# Antibody edits on a helical face of HmoA

The binder, an antibody Fv, covered a mostly helical surface of the heme-degrading monooxygenase HmoA from Actinomycetes. Charged and nonpolar side chains were mixed along the helices, with loops and a short stretch of strand beside them.

Target sequence: MILEVALIDIRPGEEEAFAAAYRKAHPIVRGTPGFRSIRMTRGVESPSRFVLLVEWDSVEAHLENFRASERFNEWRGLIGQYFAGPPLVEHFTDVPTDA

Starting design: VH: QVQLVQSGAEVKKPGASVKVSCKAFGYTSDMALVHWVRQAPGQGLEWVGWILPYTGKTNYAQKFQGRVTMTRDTSISTAYMELSRLRSDDTAVYYCARTDLLRPELIIWGQGTMVTVSS VL: DIQMTQSPSSVSASVGDRVTIACRASESIKNLLNWYQQRPGKAPQLLIYAADFLQSGVPSRFSGSGSGTDFTLTINSLQPEDFATYYCQQFYNLPYTFGGGTKLEIK

Predicted structure:
Amino acid sequence: MILEVALIDIRPGEEEAFAAAYRKAHPIVRGTPGFRSIRMTRGVESPSRFVLLVEWDSVEAHLENFRASERFNEWRGLIGQYFAGPPLVEHFTDVPTDA
Amino acid sequence: QVQLVQSGAEVKKPGASVKVSCKAFGYTSDMALVHWVRQAPGQGLEWVGWILPYTGKTNYAQKFQGRVTMTRDTSISTAYMELSRLRSDDTAVYYCARTDLLRPELIIWGQGTMVTVSS
Amino acid sequence: DIQMTQSPSSVSASVGDRVTIACRASESIKNLLNWYQQRPGKAPQLLIYAADFLQSGVPSRFSGSGSGTDFTLTINSLQPEDFATYYCQQFYNLPYTFGGGTKLEIK
Repeated sequence: MILEVALIDIRPGEEEAFAAAYRKAHPIVRGTPGFRSIRMTRGVESPSRFVLLVEWDSVEAHLENFRASERFNEWRGLIGQYFAGPPLVEHFTDVPTDA
Repeated sequence: QVQLVQSGAEVKKPGASVKVSCKAFGYTSDMALVHWVRQAPGQGLEWVGWILPYTGKTNYAQKFQGRVTMTRDTSISTAYMELSRLRSDDTAVYYCARTDLLRPELIIWGQGTMVTVSS
Repeated sequence: DIQMTQSPSSVSASVGDRVTIACRASESIKNLLNWYQQRPGKAPQLLIYAADFLQSGVPSRFSGSGSGTDFTLTINSLQPEDFATYYCQQFYNLPYTFGGGTKLEIK
């Protein structure tokens, strides 16, 4: 299991339009092979900053099944207009807490 | 700002192969697709395929399946397109294009590589 | 494959004119259409992405509209540098096909 973290800065004043566009667009991500879960969060201190959290089976599932696909084109077409700059996108694994 | 610089013009005989390179300068991501598009003299644009540099996965238009191979070397930010068993109707300018990660709505094109196939 | 049909194939116009170029898809592509400008001897350059979003640095005299199957590029008050060939491209389904182009010539 891999956690994708995308830090997304939105143009000031467009946050509500972005949130509405995300609600229309998120089923596109959910339908992707290897998808596990999605959560969009909004900054408390910085209300124009959003963090998208997506769990994938693997980095390859995220990149090959979503970012390289027509699904990504549709996703980007719905939400990309609101971005203030390029999202920062990285992948993470759990740090175990058992011991 | 991202720039894409392609290898120089090539003259080939029918049946040969050609390999065109596309080097990126500036900030890019291996998670962004590199597309290849060609344009025969006096004709429109034709999509050839894409490569995902991070994994090396490719997708080719059916017309080119079996004759085109796209590869990359991420250590030097370079993508390659090789076209084999060349025919005279493969004469075209070959372009690479990719999304600029600083402005994800931008698509940046290389300057083009003329490939001439003549007997 | 999704066929993209541009019309007209060429148009003659004068500096200052308003020009409209059409692009029709053989099936719905939602809003997933790009417009490119190609000057003679140069690579194409993106003008408009996703039907109606003007690229940064592109003059405001360019605009796009449409969704589904019918799309339009409009150029208001043509300038000398606008005489070029214009292409649409769908990116809804592979292969990502282009229209046949519209050549805009000086009258």

All structures and binding changes were computed, and none was measured in the lab. H: and L: mark the binder's heavy and light chains, and residues without a prefix belong to the target. Numbering is sequential along each chain. Each round edited the best design so far, called the reference, and was compared with it.

## The heavy and light loops along the helices

Round 1. The predicted affinity class for H:M31E + L:F91G + L:Y92F was severely compromised. In the reference, H:M31 in CDR-H1 rested on L63 and V89. In CDR-L3, L:F91 lay against N73 with a backbone hydrogen bond, and L:Y92 grazed E70. The variant could not be placed reliably, so its contacts were unknown. A charge beside nonpolar residues or a flexible glycine in place of a ring could each have hurt. The starting design remained the reference.

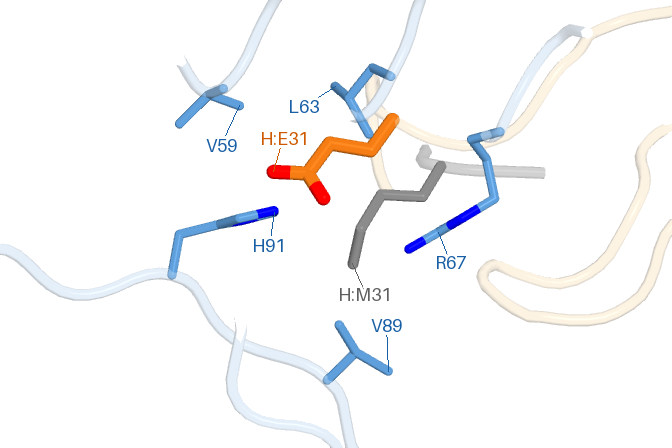
H:M31E with V59, L63, R67, V89 and H91, showing the old side chain in gray, the new in orange and target residues in blue. Throughout, dashed lines are the polar contacts of just the one model drawn; the text follows the consensus of the predictions, so the two can differ.

Round 2. Here H:L52I kept predicted binding about steady. This CDR-H2 residue still touched L63 and E64 and now reached A68. Elsewhere H:T55 gained E60, while packing against V89, P86 and E74 was lost. Either aliphatic shape seemed acceptable, and the edit was not kept.

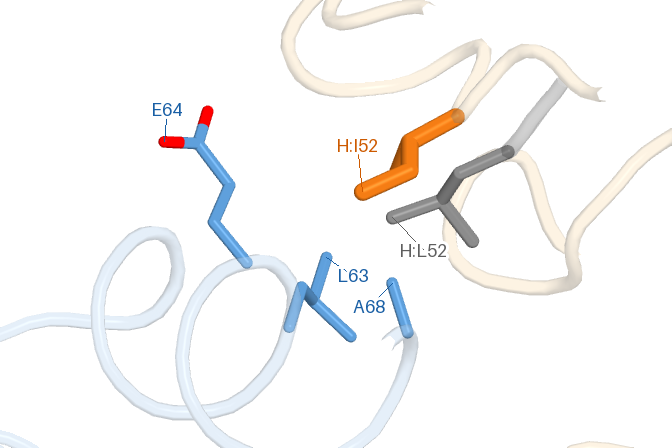
H:L52I with L63, E64 and A68.

Round 3. With H:M31A + L:K30F + L:N93K swapped in, the design ended up a stronger predicted binder and became the reference. H:A31 kept L63 but lost V89. In CDR-L1, L:K30 had formed a salt bridge with E74, whereas L:F30 lay on G77 and L78, where glycine's lack of a side chain may leave room for a ring. L:K93 only brushed E70, as the asparagine had.

The pose also shifted: CDR-H2 gained E60, L:L32 traded E74 for R76, and contacts with P86 and Q81 were lost. No single edit could be credited.

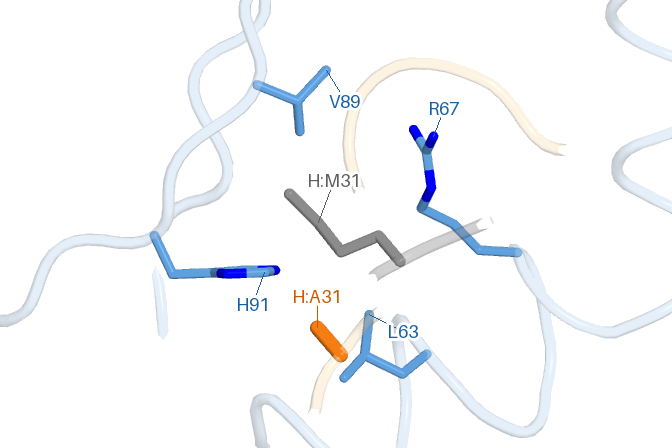
H:M31A with L63, R67, V89 and H91.

## The light chain near N73 and P86, and CDR-H2 near E64

Round 4. The modeled interface after L:L32I was plausibly as stable as before. Leucine in this CDR-L1 position had touched N73, R76 and G77, while isoleucine kept only R76, and L:F30 lost L78. New contacts with R67, A84 and P86 may have compensated. The reference stood.

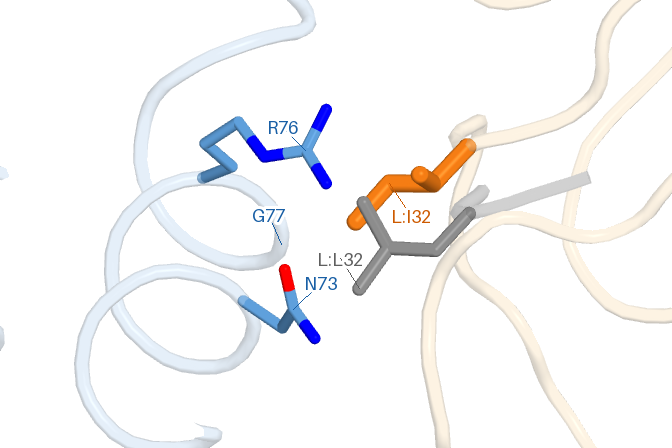
L:L32I with N73, R76 and G77.

Round 5. When H:K57Y + L:F53Q was modeled, the complex was destabilized, and the pair was dropped. H:Y57 lay against E64 as the lysine had, but without a positive charge to complement it. In CDR-L2, L:F53 had skimmed R11, G80 and F83, and glutamine skimmed only R11. Either the lost charge or the lost ring could have mattered.

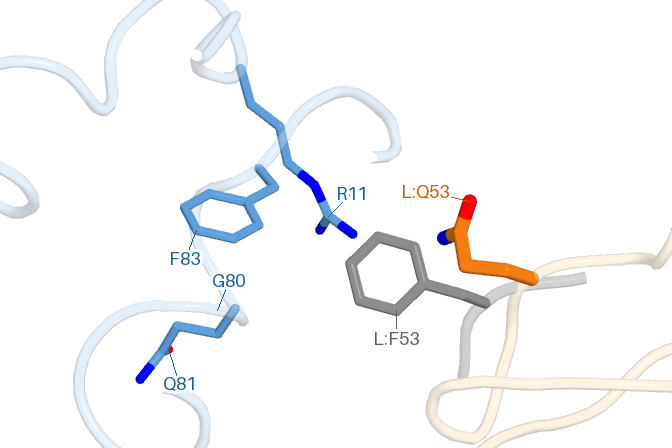
L:F53Q with R11, G80, Q81 and F83.

Round 6. For L:Y49N, predicted affinity was compromised. The framework tyrosine had only grazed P86, and asparagine made no lasting contact, although L:F53 now reached P86. These contacts did not explain the loss well. Tyrosine, which may support the neighboring loops, stayed.

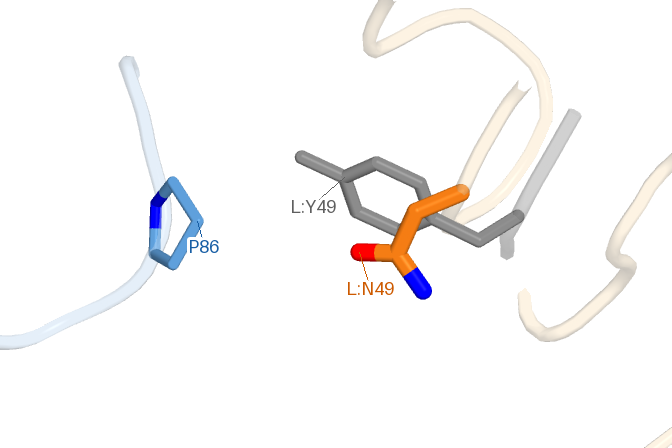
L:Y49N with P86.

Round 7. Here L:F91H + L:Y96L lowered predicted binding and was set aside. L:H91 preserved the backbone hydrogen bond to N73. L:Y96 had also hydrogen-bonded to N73, but leucine, with no hydroxyl, held no steady contact. That lost bond was a plausible cause, though the more polar ring of L:H91 could have contributed.

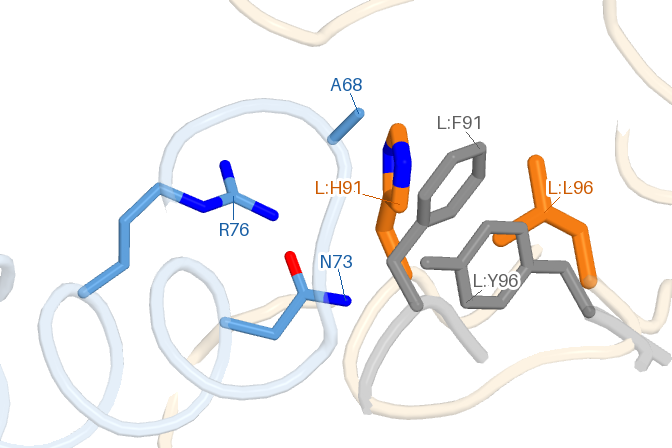
L:F91H + L:Y96L with A68, N73 and R76.

Round 8. Swapping in L:F30S left a weaker predicted binder. Serine gave up the ring's contacts with G77 and L78. L:L32 also came away from R76 and G77, and L:Y92 lost its backbone hydrogen bond to N73. New contacts from L:N31 to the G77 backbone and from L:F53 to Q81 apparently did not make up for this. Phenylalanine stayed, and its bulk seemed to help seat the light chain.

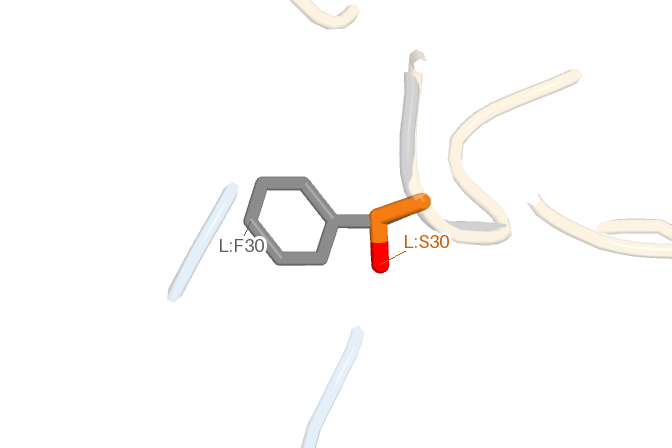
L:F30S with the old binder laid onto the new pose and no target residue close enough to draw.

## CDR-H2 against E60, L63 and E64

Round 9. After H:Y54L, the computed interface was plausibly more stable, and the variant became the reference. Tyrosine had spanned V59, E60 and L63, while leucine touched only E60. However, H:L102 in CDR-H3 gained a backbone hydrogen bond to R67. The smaller side chain may have let the heavy chain settle more favorably.

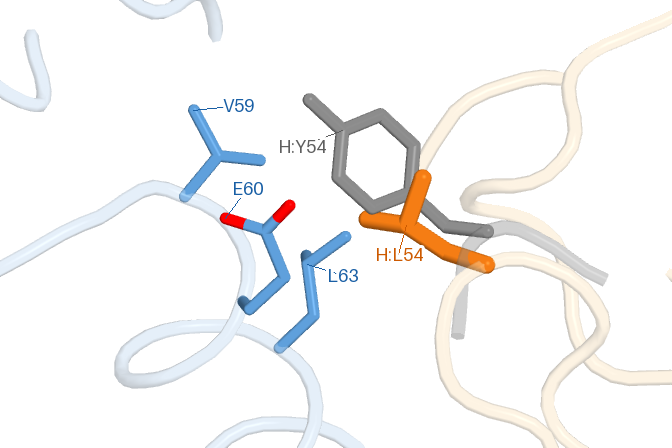
H:Y54L with V59, E60 and L63.

Round 10. When H:T55N was modeled, the complex was strongly destabilized. Threonine had lain against E60 and E64 and hydrogen-bonded to E64. Asparagine kept the E64 interactions but lost E60. Although H:L102 gained packing on R67, H:L33 lost A68, H:L52 lost L63 and H:K57 lost E64. Threonine's compact, branched shape probably mattered beyond its hydrogen bond, and it was retained.

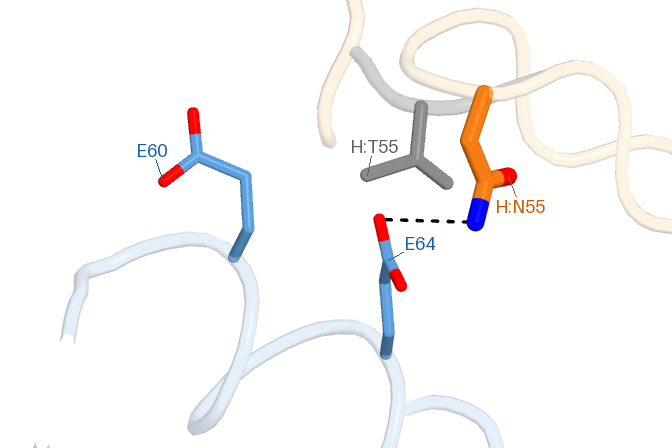
H:T55N with E60 and E64.

## CDR-L3 against E70 and N73, and CDR-H1 near L63

Round 11. The predicted affinity class for L:F91L was improved, and the edit joined the reference. Phenylalanine had made backbone hydrogen bonds to N73 and R76, and leucine kept only the bond to N73. The contacts did not explain the gain, though leucine may have fitted better among the binder's own loops.

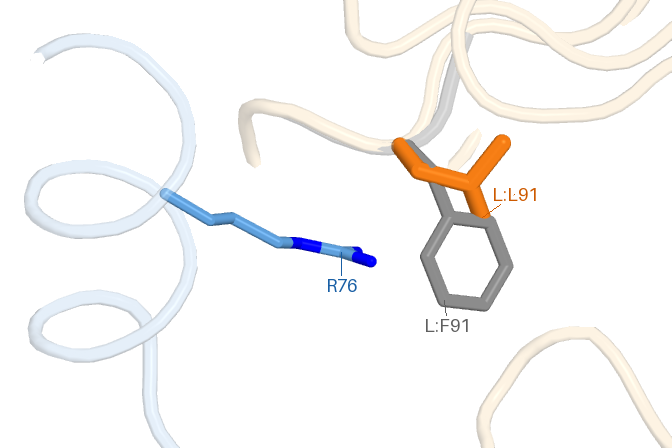
L:F91L with R76.

Round 12. Here L:L94A held computed binding roughly level. Alanine lost leucine's packing against E70 but preserved the backbone hydrogen bond to it, suggesting that the main chain did the useful work. The reference was unchanged.

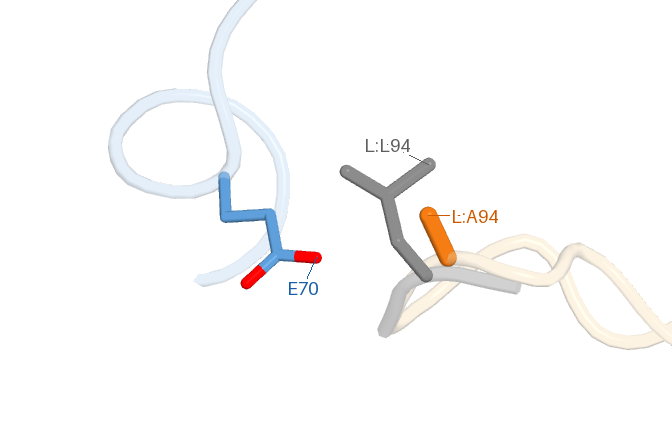
L:L94A with E70.

Round 13. With H:A31G + L:Y96L swapped in, predicted binding ended up far weaker, and neither edit was kept. H:G31 brushed L63 just as alanine had. L:L96 again lacked the hydrogen bond to N73, and L:L94 lost its packing against E70. Together with round 7, this cast suspicion on L:Y96L, but it was never tested alone, and glycine could also have loosened CDR-H1.

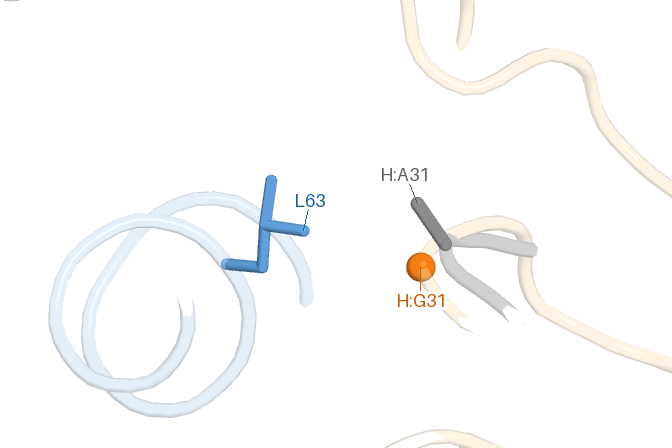
H:A31G with L63.

Round 14. The modeled interface after L:L91S was plausibly much less stable, so leucine stayed. Serine only grazed N73, without leucine's backbone hydrogen bond, and L:Y96 lost its own bond to N73. H:K57 gained a hydrogen bond to the E64 backbone. A sizable nonpolar side chain at L:91 probably held CDR-L3 in shape, which also fitted the rounds that included glycine or histidine there.

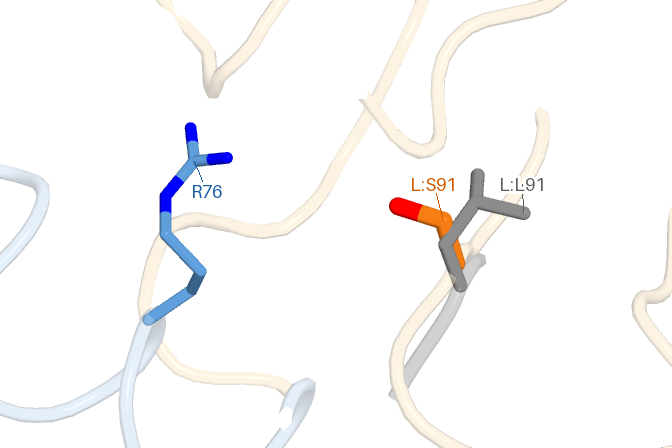
L:L91S with R76.

## CDR-H3 and the surrounding loops

Round 15. When H:T99V + L:Q55A was modeled, the complex was stabilized, and both edits entered the reference. Neither position, in CDR-H3 and CDR-L2 respectively, touched the target consistently before or after, and L:F53 lost contact with F83. The contacts offered no explanation, leaving an indirect effect on loop shape as a possibility.

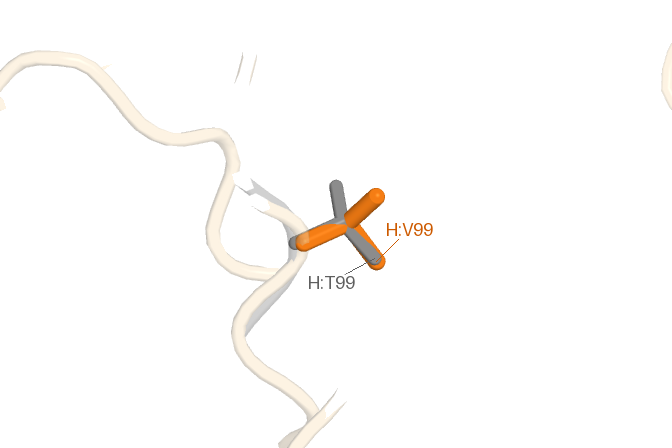
H:T99V, with no target residue near enough to draw.

Round 16. For H:K57E + H:L102D, predicted affinity was badly compromised, and the reference stood. H:E57 still touched E64 but now set like charges side by side. H:L102 had covered L63, V89 and H91 and made a backbone hydrogen bond to R67. Aspartate kept only V89 and formed a salt bridge with R67 instead. H:T55 gained E60 but lost its hydrogen bond to E64. Repulsion, lost nonpolar contact or both seemed to outweigh the salt bridge.

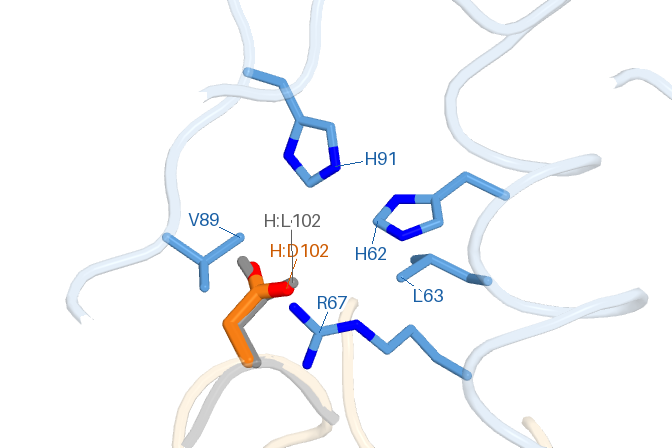
H:L102D with H62, L63, R67, V89 and H91.

Round 17. Here L:Y92F left predicted binding about the same and was not carried forward. Both rings lay against N73, and the backbone hydrogen bond to it survived, so the hydroxyl appeared dispensable. This suggested that the other edits drove the loss in round 1, although the reference had since changed.

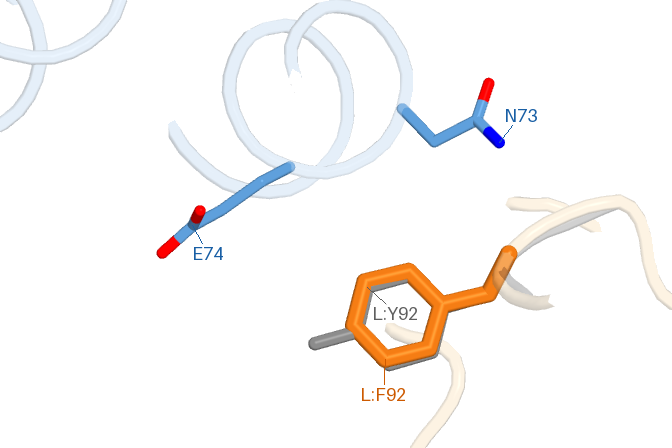
L:Y92F with N73 and E74.

## The whole interface

The best design was the reference set in round 15, carrying H:M31A + H:Y54L + H:T99V + L:K30F + L:Q55A + L:F91L + L:N93K. It was predicted to bind far better than the start, and its interface was modeled with confidence.

Final design: VH: QVQLVQSGAEVKKPGASVKVSCKAFGYTSDAALVHWVRQAPGQGLEWVGWILPLTGKTNYAQKFQGRVTMTRDTSISTAYMELSRLRSDDTAVYYCARVDLLRPELIIWGQGTMVTVSS VL: DIQMTQSPSSVSASVGDRVTIACRASESIFNLLNWYQQRPGKAPQLLIYAADFLASGVPSRFSGSGSGTDFTLTINSLQPEDFATYYCQQLYKLPYTFGGGTKLEIK

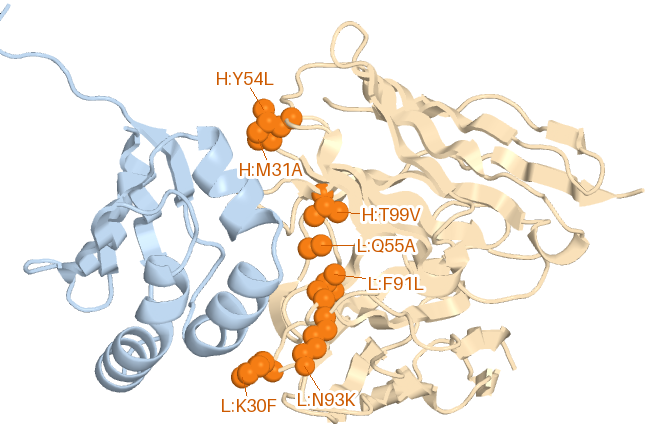
The final complex, with the target in pale blue, the binder in pale orange and side chains that differ from the start as orange spheres.

On the heavy chain, the predictions favored aliphatic residues at H:52 and H:54 against E60, L63 and E64, with threonine at H:55 hydrogen-bonding to E64 and lysine at H:57 beside it. H:L102 covered L63, V89 and H91 while its backbone bonded to R67. H:W50 on A68, H:L101 on L63, R67 and A68, and the salt bridge from L:D52 to R11 also featured in the final model but were never varied.

On the light chain, they favored a ring at L:30 over G77 and L78, tyrosine at L:49, and leucine at L:91. N73 took hydrogen bonds from the backbones of L:91 and L:92 and from L:Y96, which was probably worth preserving. Modest changes at H:52, L:32, L:92 and L:94 were tolerated.

The predictions disfavored small polar residues at L:30, L:49 and L:91, and asparagine at H:55. With less certainty, because the edits came in groups, they also argued against removing L:Y96, placing an acid beside E64, or putting one on the nonpolar patch formed by L63 and V89.